Ranking variants of a minibinder against a bacterial cyclic nucleotide-binding protein

The starting design is an 83-residue, three-helix minibinder that lays its first and third helices against a bacterial cyclic nucleotide-binding domain-containing protein. All structures and outcomes here are computed predictions, plausible but not verified by measurement.

Target sequence: MGASNKNPDLLKKVYLFNDLTQPELEKILALAYEKAYEKESAVFQEGEIGDAFYIVDQGQVRISTMVPGVGEEALKILRPGDYFGEMALIDDFPRSAAAIAHEGEVKLLAIYKRDFKKLMAEDKEMAYKLMAVFIKTLSTRLRDTNDKLKNIFAIAKSF

Starting binder sequence: SDEDEYFNLLIAAWRLTDRVSDFADSGLLDAAAKKSFRDELSDLIKKIEKHIKEAKDLSSDSKAFLREVASRLKIMHSLIKAL

Computed backbone of the complex, before any changes:
Amino acid sequence: MGASNKNPDLLKKVYLFNDLTQPELEKILALAYEKAYEKESAVFQEGEIGDAFYIVDQGQVRISTMVPGVGEEALKILRPGDYFGEMALIDDFPRSAAAIAHEGEVKLLAIYKRDFKKLMAEDKEMAYKLMAVFIKTLSTRLRDTNDKLKNIFAIAKSF
Amino acid sequence: SDEDEYFNLLIAAWRLTDRVSDFADSGLLDAAAKKSFRDELSDLIKKIEKHIKEAKDLSSDSKAFLREVASRLKIMHSLIKAL
């Protein structure tokens, strides 16, 4: 194996990196660490302070939450090329769900917040591009949530 | 800095919006939860409006976006109140 087996194309699916060039993706990929997890081991627990963002390289990851009195509730299953935990790159809030190796061994790429923040401080053009995508995404999420609430209200009113 | 607070407010808006979205999906429109979200929305709107008014080193484009965010949070607040 060379210094990295990582394909920067894995990063192209990450919404924050949508406008980045190939050289810029390579800079982010250079920060990545390969991590392996055995079946049913946790990548992180709900409530932990996040310090890394992850991309699934091999296997599947289950995103789940614990419901008191019921147990684990699976929210979604992530496959190779999917990513999770990206908000850890930009905030200090606890993980809102657990991430667990689903049905087998999982191999991930981990990008740590401290390294990402250093890169953003050094490459202002990349920082601007990421901020622009974040702003567009926030605008979309605000609109979509309001539309969801409007739909609930409209349904309730019709009954 | 003014720019740091700008991004902190956007992050807060994102996280609160996600929690409201999850609340809407839950089907459990509990009165205590609705009040809690309305209070959080009101507090965040006030912080955003204060920053728009007081920031010295924030661009006009950033201020315009904060106004858009505040406007959409006000709509969200009104919709939760109506539910």

Much of the site is a helical stretch of the target running from M131 to F153. Binder helix 1 lines it with L10, W14, T17 and V20, reaches target I90 and F93 with I11, and pairs R15 and D18 with target D91 and R141. Binder helix 3 follows the same stretch from F65 to A82. Each step mutates the binder and is compared with the running best, initially the starting design.

The first step is S21Y in helix 1, and its predicted effect on binding, judged against the running best, is neutral. The serine touches target T145 and hydrogen bonds to K148, while the tyrosine rests against target D144, T145 and K148 without that bond. The added surface may simply offset the lost polar contact. S21 stays.

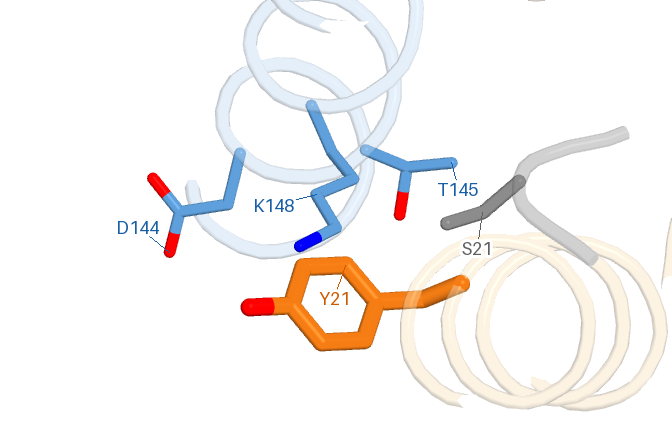
Binder mutation S21Y, with the old side chain gray, the new one orange, and target D144, T145 and K148 blue. In every panel, a dashed line is a polar contact in that particular model; only those that persist from model to model count as bonds in the text.

Next, V20K and A82V are made together, and our calculations indicate that they strongly disfavor complex formation. Binder V20 in helix 1 sits against target T145 and L149, and binder A82 in helix 3 meets target F153. The variant cannot be placed reliably on the target. Burying a lysine charge is a plausible cause, but neither mutation is tested alone, and both are dropped.

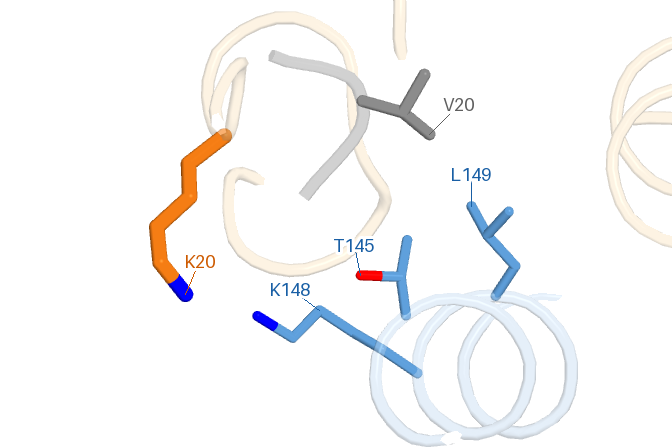
V20K laid onto the earlier design's pose, beside target T145, K148 and L149.

For I75K in helix 3, no effect on affinity is expected. Both side chains lie against target N146, so the lysine's hydrocarbon stem can probably stand in for isoleucine. The running best is unchanged.

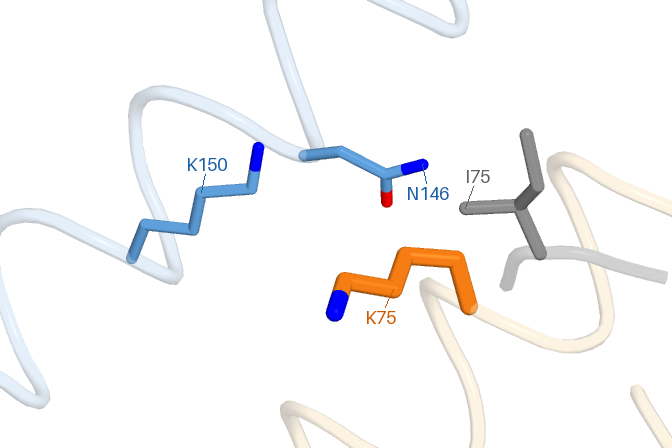
I75K with target N146 and K150.

The modelled effect of L73E, also in helix 3, is neutral. Glutamate touches target L142 just as leucine does. A charge beside a hydrophobic residue often carries a cost, and the contacts do not explain why none appears here. L73 is retained.

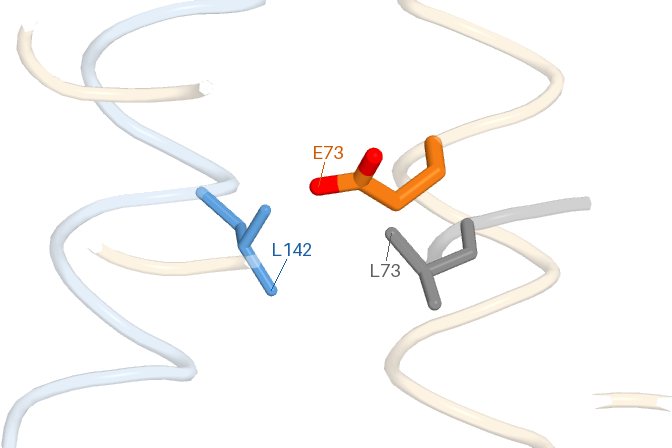
L73E beside target L142.

Our calculations indicate that L29I is neutral toward complex formation. In the loop after binder helix 1, leucine only grazes target I152 and isoleucine makes no lasting contact, so there seems little to gain or lose. The mutation is not kept.

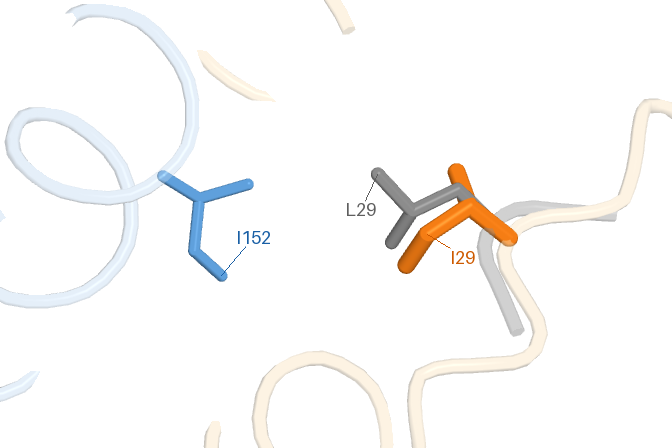
L29I with target I152.

F65I in helix 3 is expected to leave affinity about the same. The phenylalanine spans target I135 and L138, whereas isoleucine reaches only I135, and binder E68 loses its hydrogen bond to target S139. These lost contacts appear to contribute little. F65 stays.

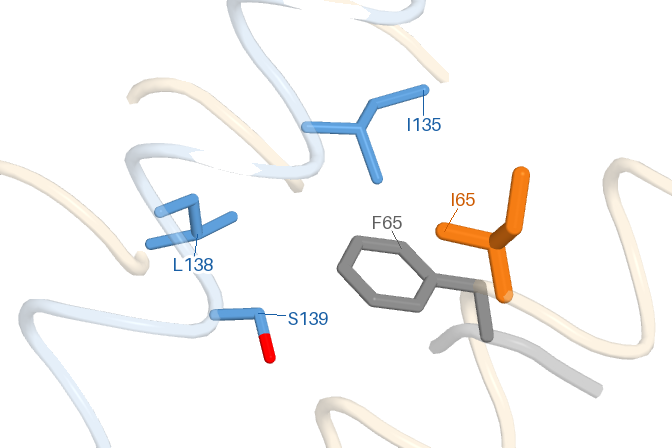
F65I near target I135, L138 and S139.

Judged against the running best, L79K in helix 3 has a neutral predicted effect. Lysine preserves the leucine's contacts with target N146, L149 and K150, presumably through its long stem. Binder D22 also comes to touch target L75, without evident benefit, and the starting design remains the running best.

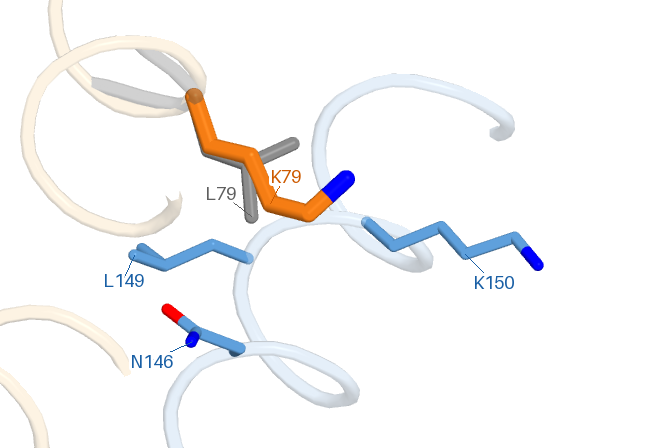
L79K with target N146, L149 and K150, the old binder laid onto the new pose.

The next step pairs V20Q with S21T, which our calculations indicate greatly disfavors complex formation. The original residues cover target T145 and L149 and hydrogen bond to K148, but no dependable bound arrangement emerges for the variant, which is rejected. Position 21 has accepted tyrosine, and both pairs that put a long polar residue at position 20 fare badly. This suggests a need for a nonpolar side chain there, without isolating it.

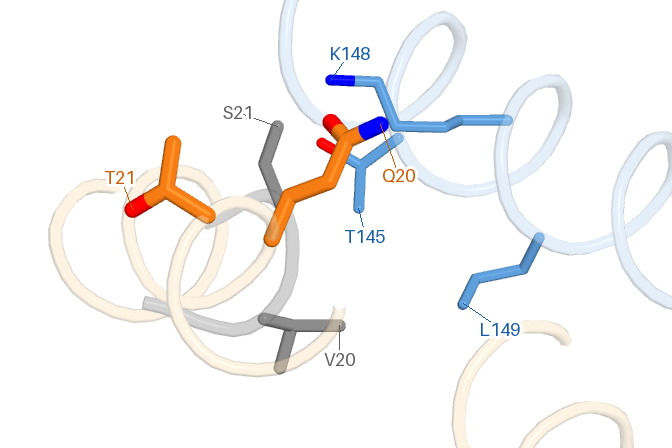
V20Q and S21T laid onto the earlier design's pose, with target T145, K148 and L149.

For I11F in helix 1, the expected effect on affinity is strongly beneficial. Isoleucine contacts target I90, D91 and F93. Phenylalanine keeps these and extends to target M87, M131 and F134, while binder A12 gains contact with target F93. The larger ring probably fills a hydrophobic hollow that isoleucine leaves partly empty. This variant becomes the running best.

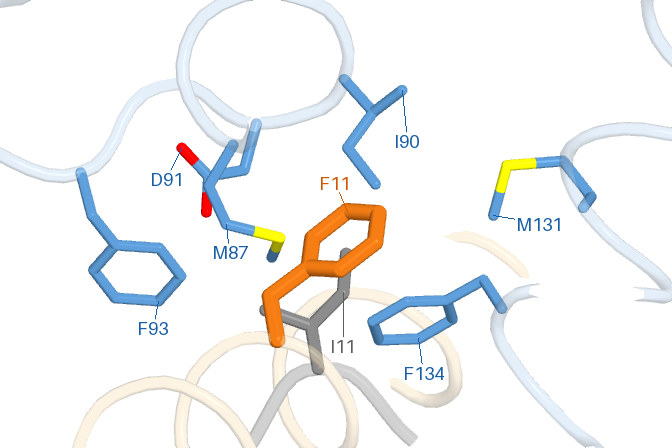
I11F among target M87, I90, D91, F93, M131 and F134.

The predicted effect of S36E with M76R, judged against the new running best, is a large reduction in binding. Binder S36 in helix 2 has no stable target contact, while M76 in helix 3 lies against target T145 and N146. The model finds no trustworthy pose for the variant. A bulky charge within the interface is the likelier cause, though the two mutations are not separated. Both are discarded.

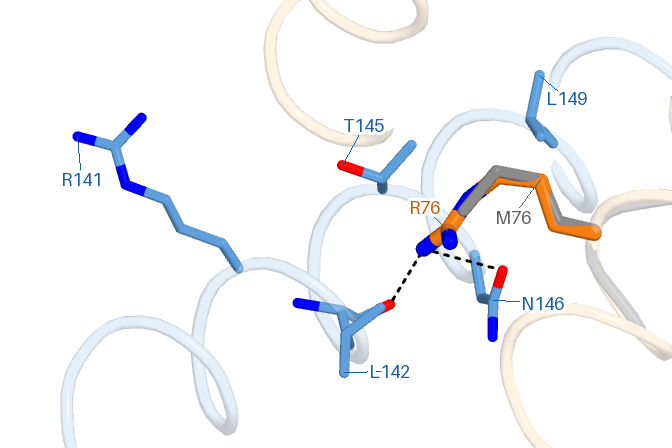
M76R with target R141, L142, T145, N146 and L149.

Our calculations indicate that I75Q neither favors nor disfavors the complex. Glutamine keeps the isoleucine's contact with target N146 and adds a hydrogen bond to it, which may merely replace bonds to water. As with lysine, the position looks permissive, and I75 stays.

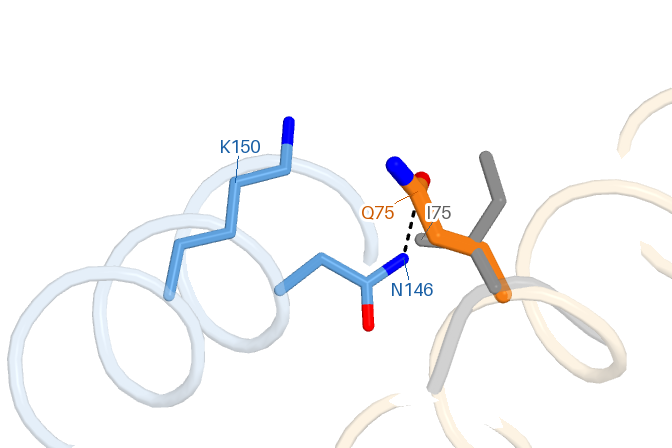
I75Q beside target N146 and K150.

L10V in helix 1 is expected to be strongly detrimental to affinity. Leucine touches target F134 and L138, but the shorter valine reaches only L138. Binder F11 also loses target D91, and binder A12 loses target F93, and new contacts further along the helix do not compensate. Reach seems to matter here, and valine's lower helix propensity may add to the cost. L10 is retained.

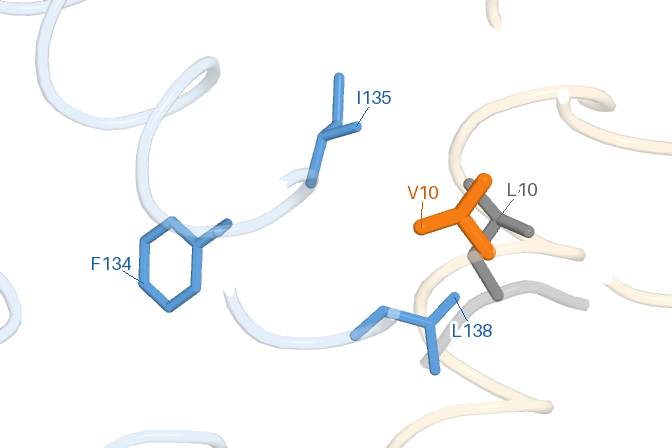
L10V with target F134, I135 and L138.

The computed effect of W14M on binding, judged against the running best, is an improvement. From helix 1, methionine touches the same target residues as tryptophan: Y15, M87, F134, T137, L138 and R141. Binder A13 now meets target L138 and binder R15 meets target M87, although binder F7 loses target I135. The slimmer, flexible side chain may let the helix settle more snugly. W14M is carried forward with I11F.

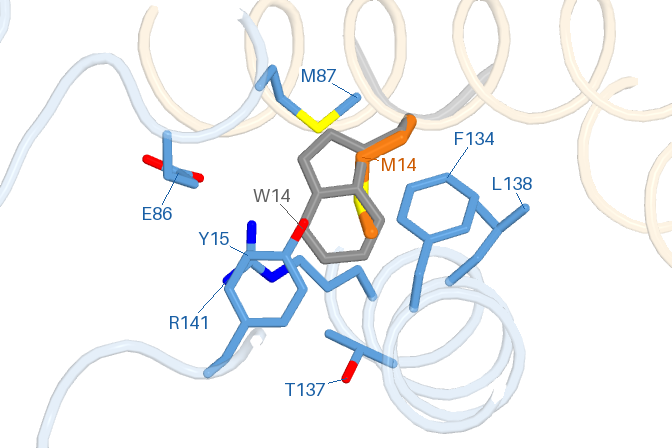
W14M among target Y15, E86, M87, F134, T137, L138 and R141.

D30N and L83S, both outside the binder's helices, come together, and our calculations indicate that they favor complex formation. The aspartate has no persistent target contact, whereas asparagine hydrogen bonds to the backbone of target P68. At the binder's C terminus, serine keeps the leucine's contact with target F153 but gives up I152. Elsewhere, binder R15 hydrogen bonds to target S96, binder F23 meets target V67, and binder S26 trades packing against target L75 for a hydrogen bond to its backbone. Binder A82 loses target F153. The new contacts may outweigh the losses, but neither mutation can be credited alone. Both join the running best.

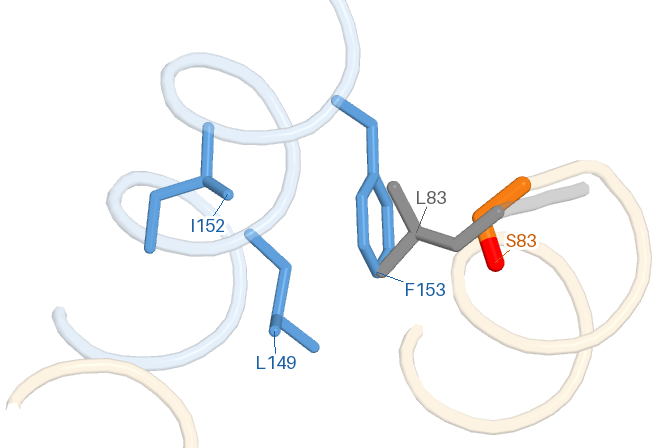
L83S with target L149, I152 and F153.

For R72E in helix 3, no effect on affinity is expected. Arginine puts a positive charge near target R143. Glutamate removes that repulsion, still touches target L142 and R143, and adds a hydrogen bond to N146, while binder E68 gains a salt bridge to target R143. The contacts do not explain why this brings no gain. R72 stays.

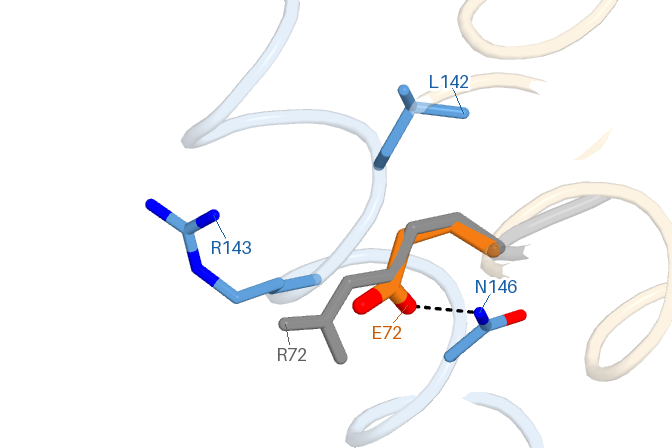
R72E beside target L142, R143 and N146.

The best design overall carries I11F, W14M, D30N and L83S. It ranks far above the start in predicted binding, and its interface is modelled with confidence.

Final binder sequence: SDEDEYFNLLFAAMRLTDRVSDFADSGLLNAAAKKSFRDELSDLIKKIEKHIKEAKDLSSDSKAFLREVASRLKIMHSLIKAS

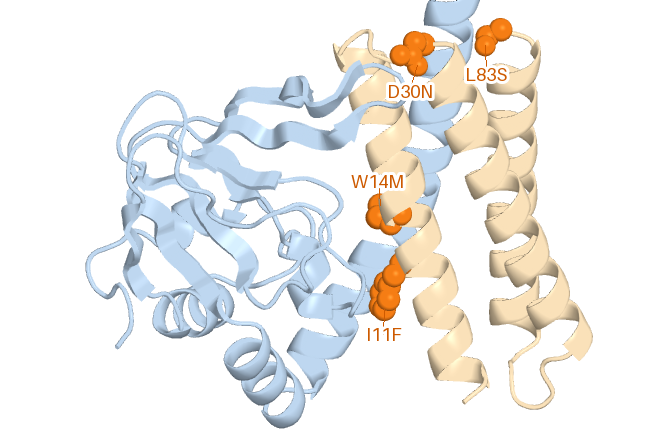
The whole final complex, with the target pale blue, the binder pale orange, and side chains that differ from the start as orange spheres.

Against this target, the predictions favor a well-fitted hydrophobic cluster on binder helix 1, facing target M87, I90, F93, F134 and L138. That means the reach of leucine at binder position 10, an aromatic ring at 11, and flexible methionine in preference to tryptophan at 14. Salt bridges from binder R15, D18 and D25 to target D91, R141 and K148 accompany this cluster, though no step tests them. Asparagine at binder position 30, bonding to a target loop, and a small polar serine at 83 are favored as a pair.

The predictions argue against shortening binder L10 to valine. They also suggest keeping binder V20 and M76 nonpolar where they meet the target around T145, although that evidence comes only from paired mutations. Binder positions 21, 29, 65, 72, 73, 75 and 79 tolerate the single substitutions tried, and an extra hydrogen bond or a better charge match along helix 3 brings no predicted gain.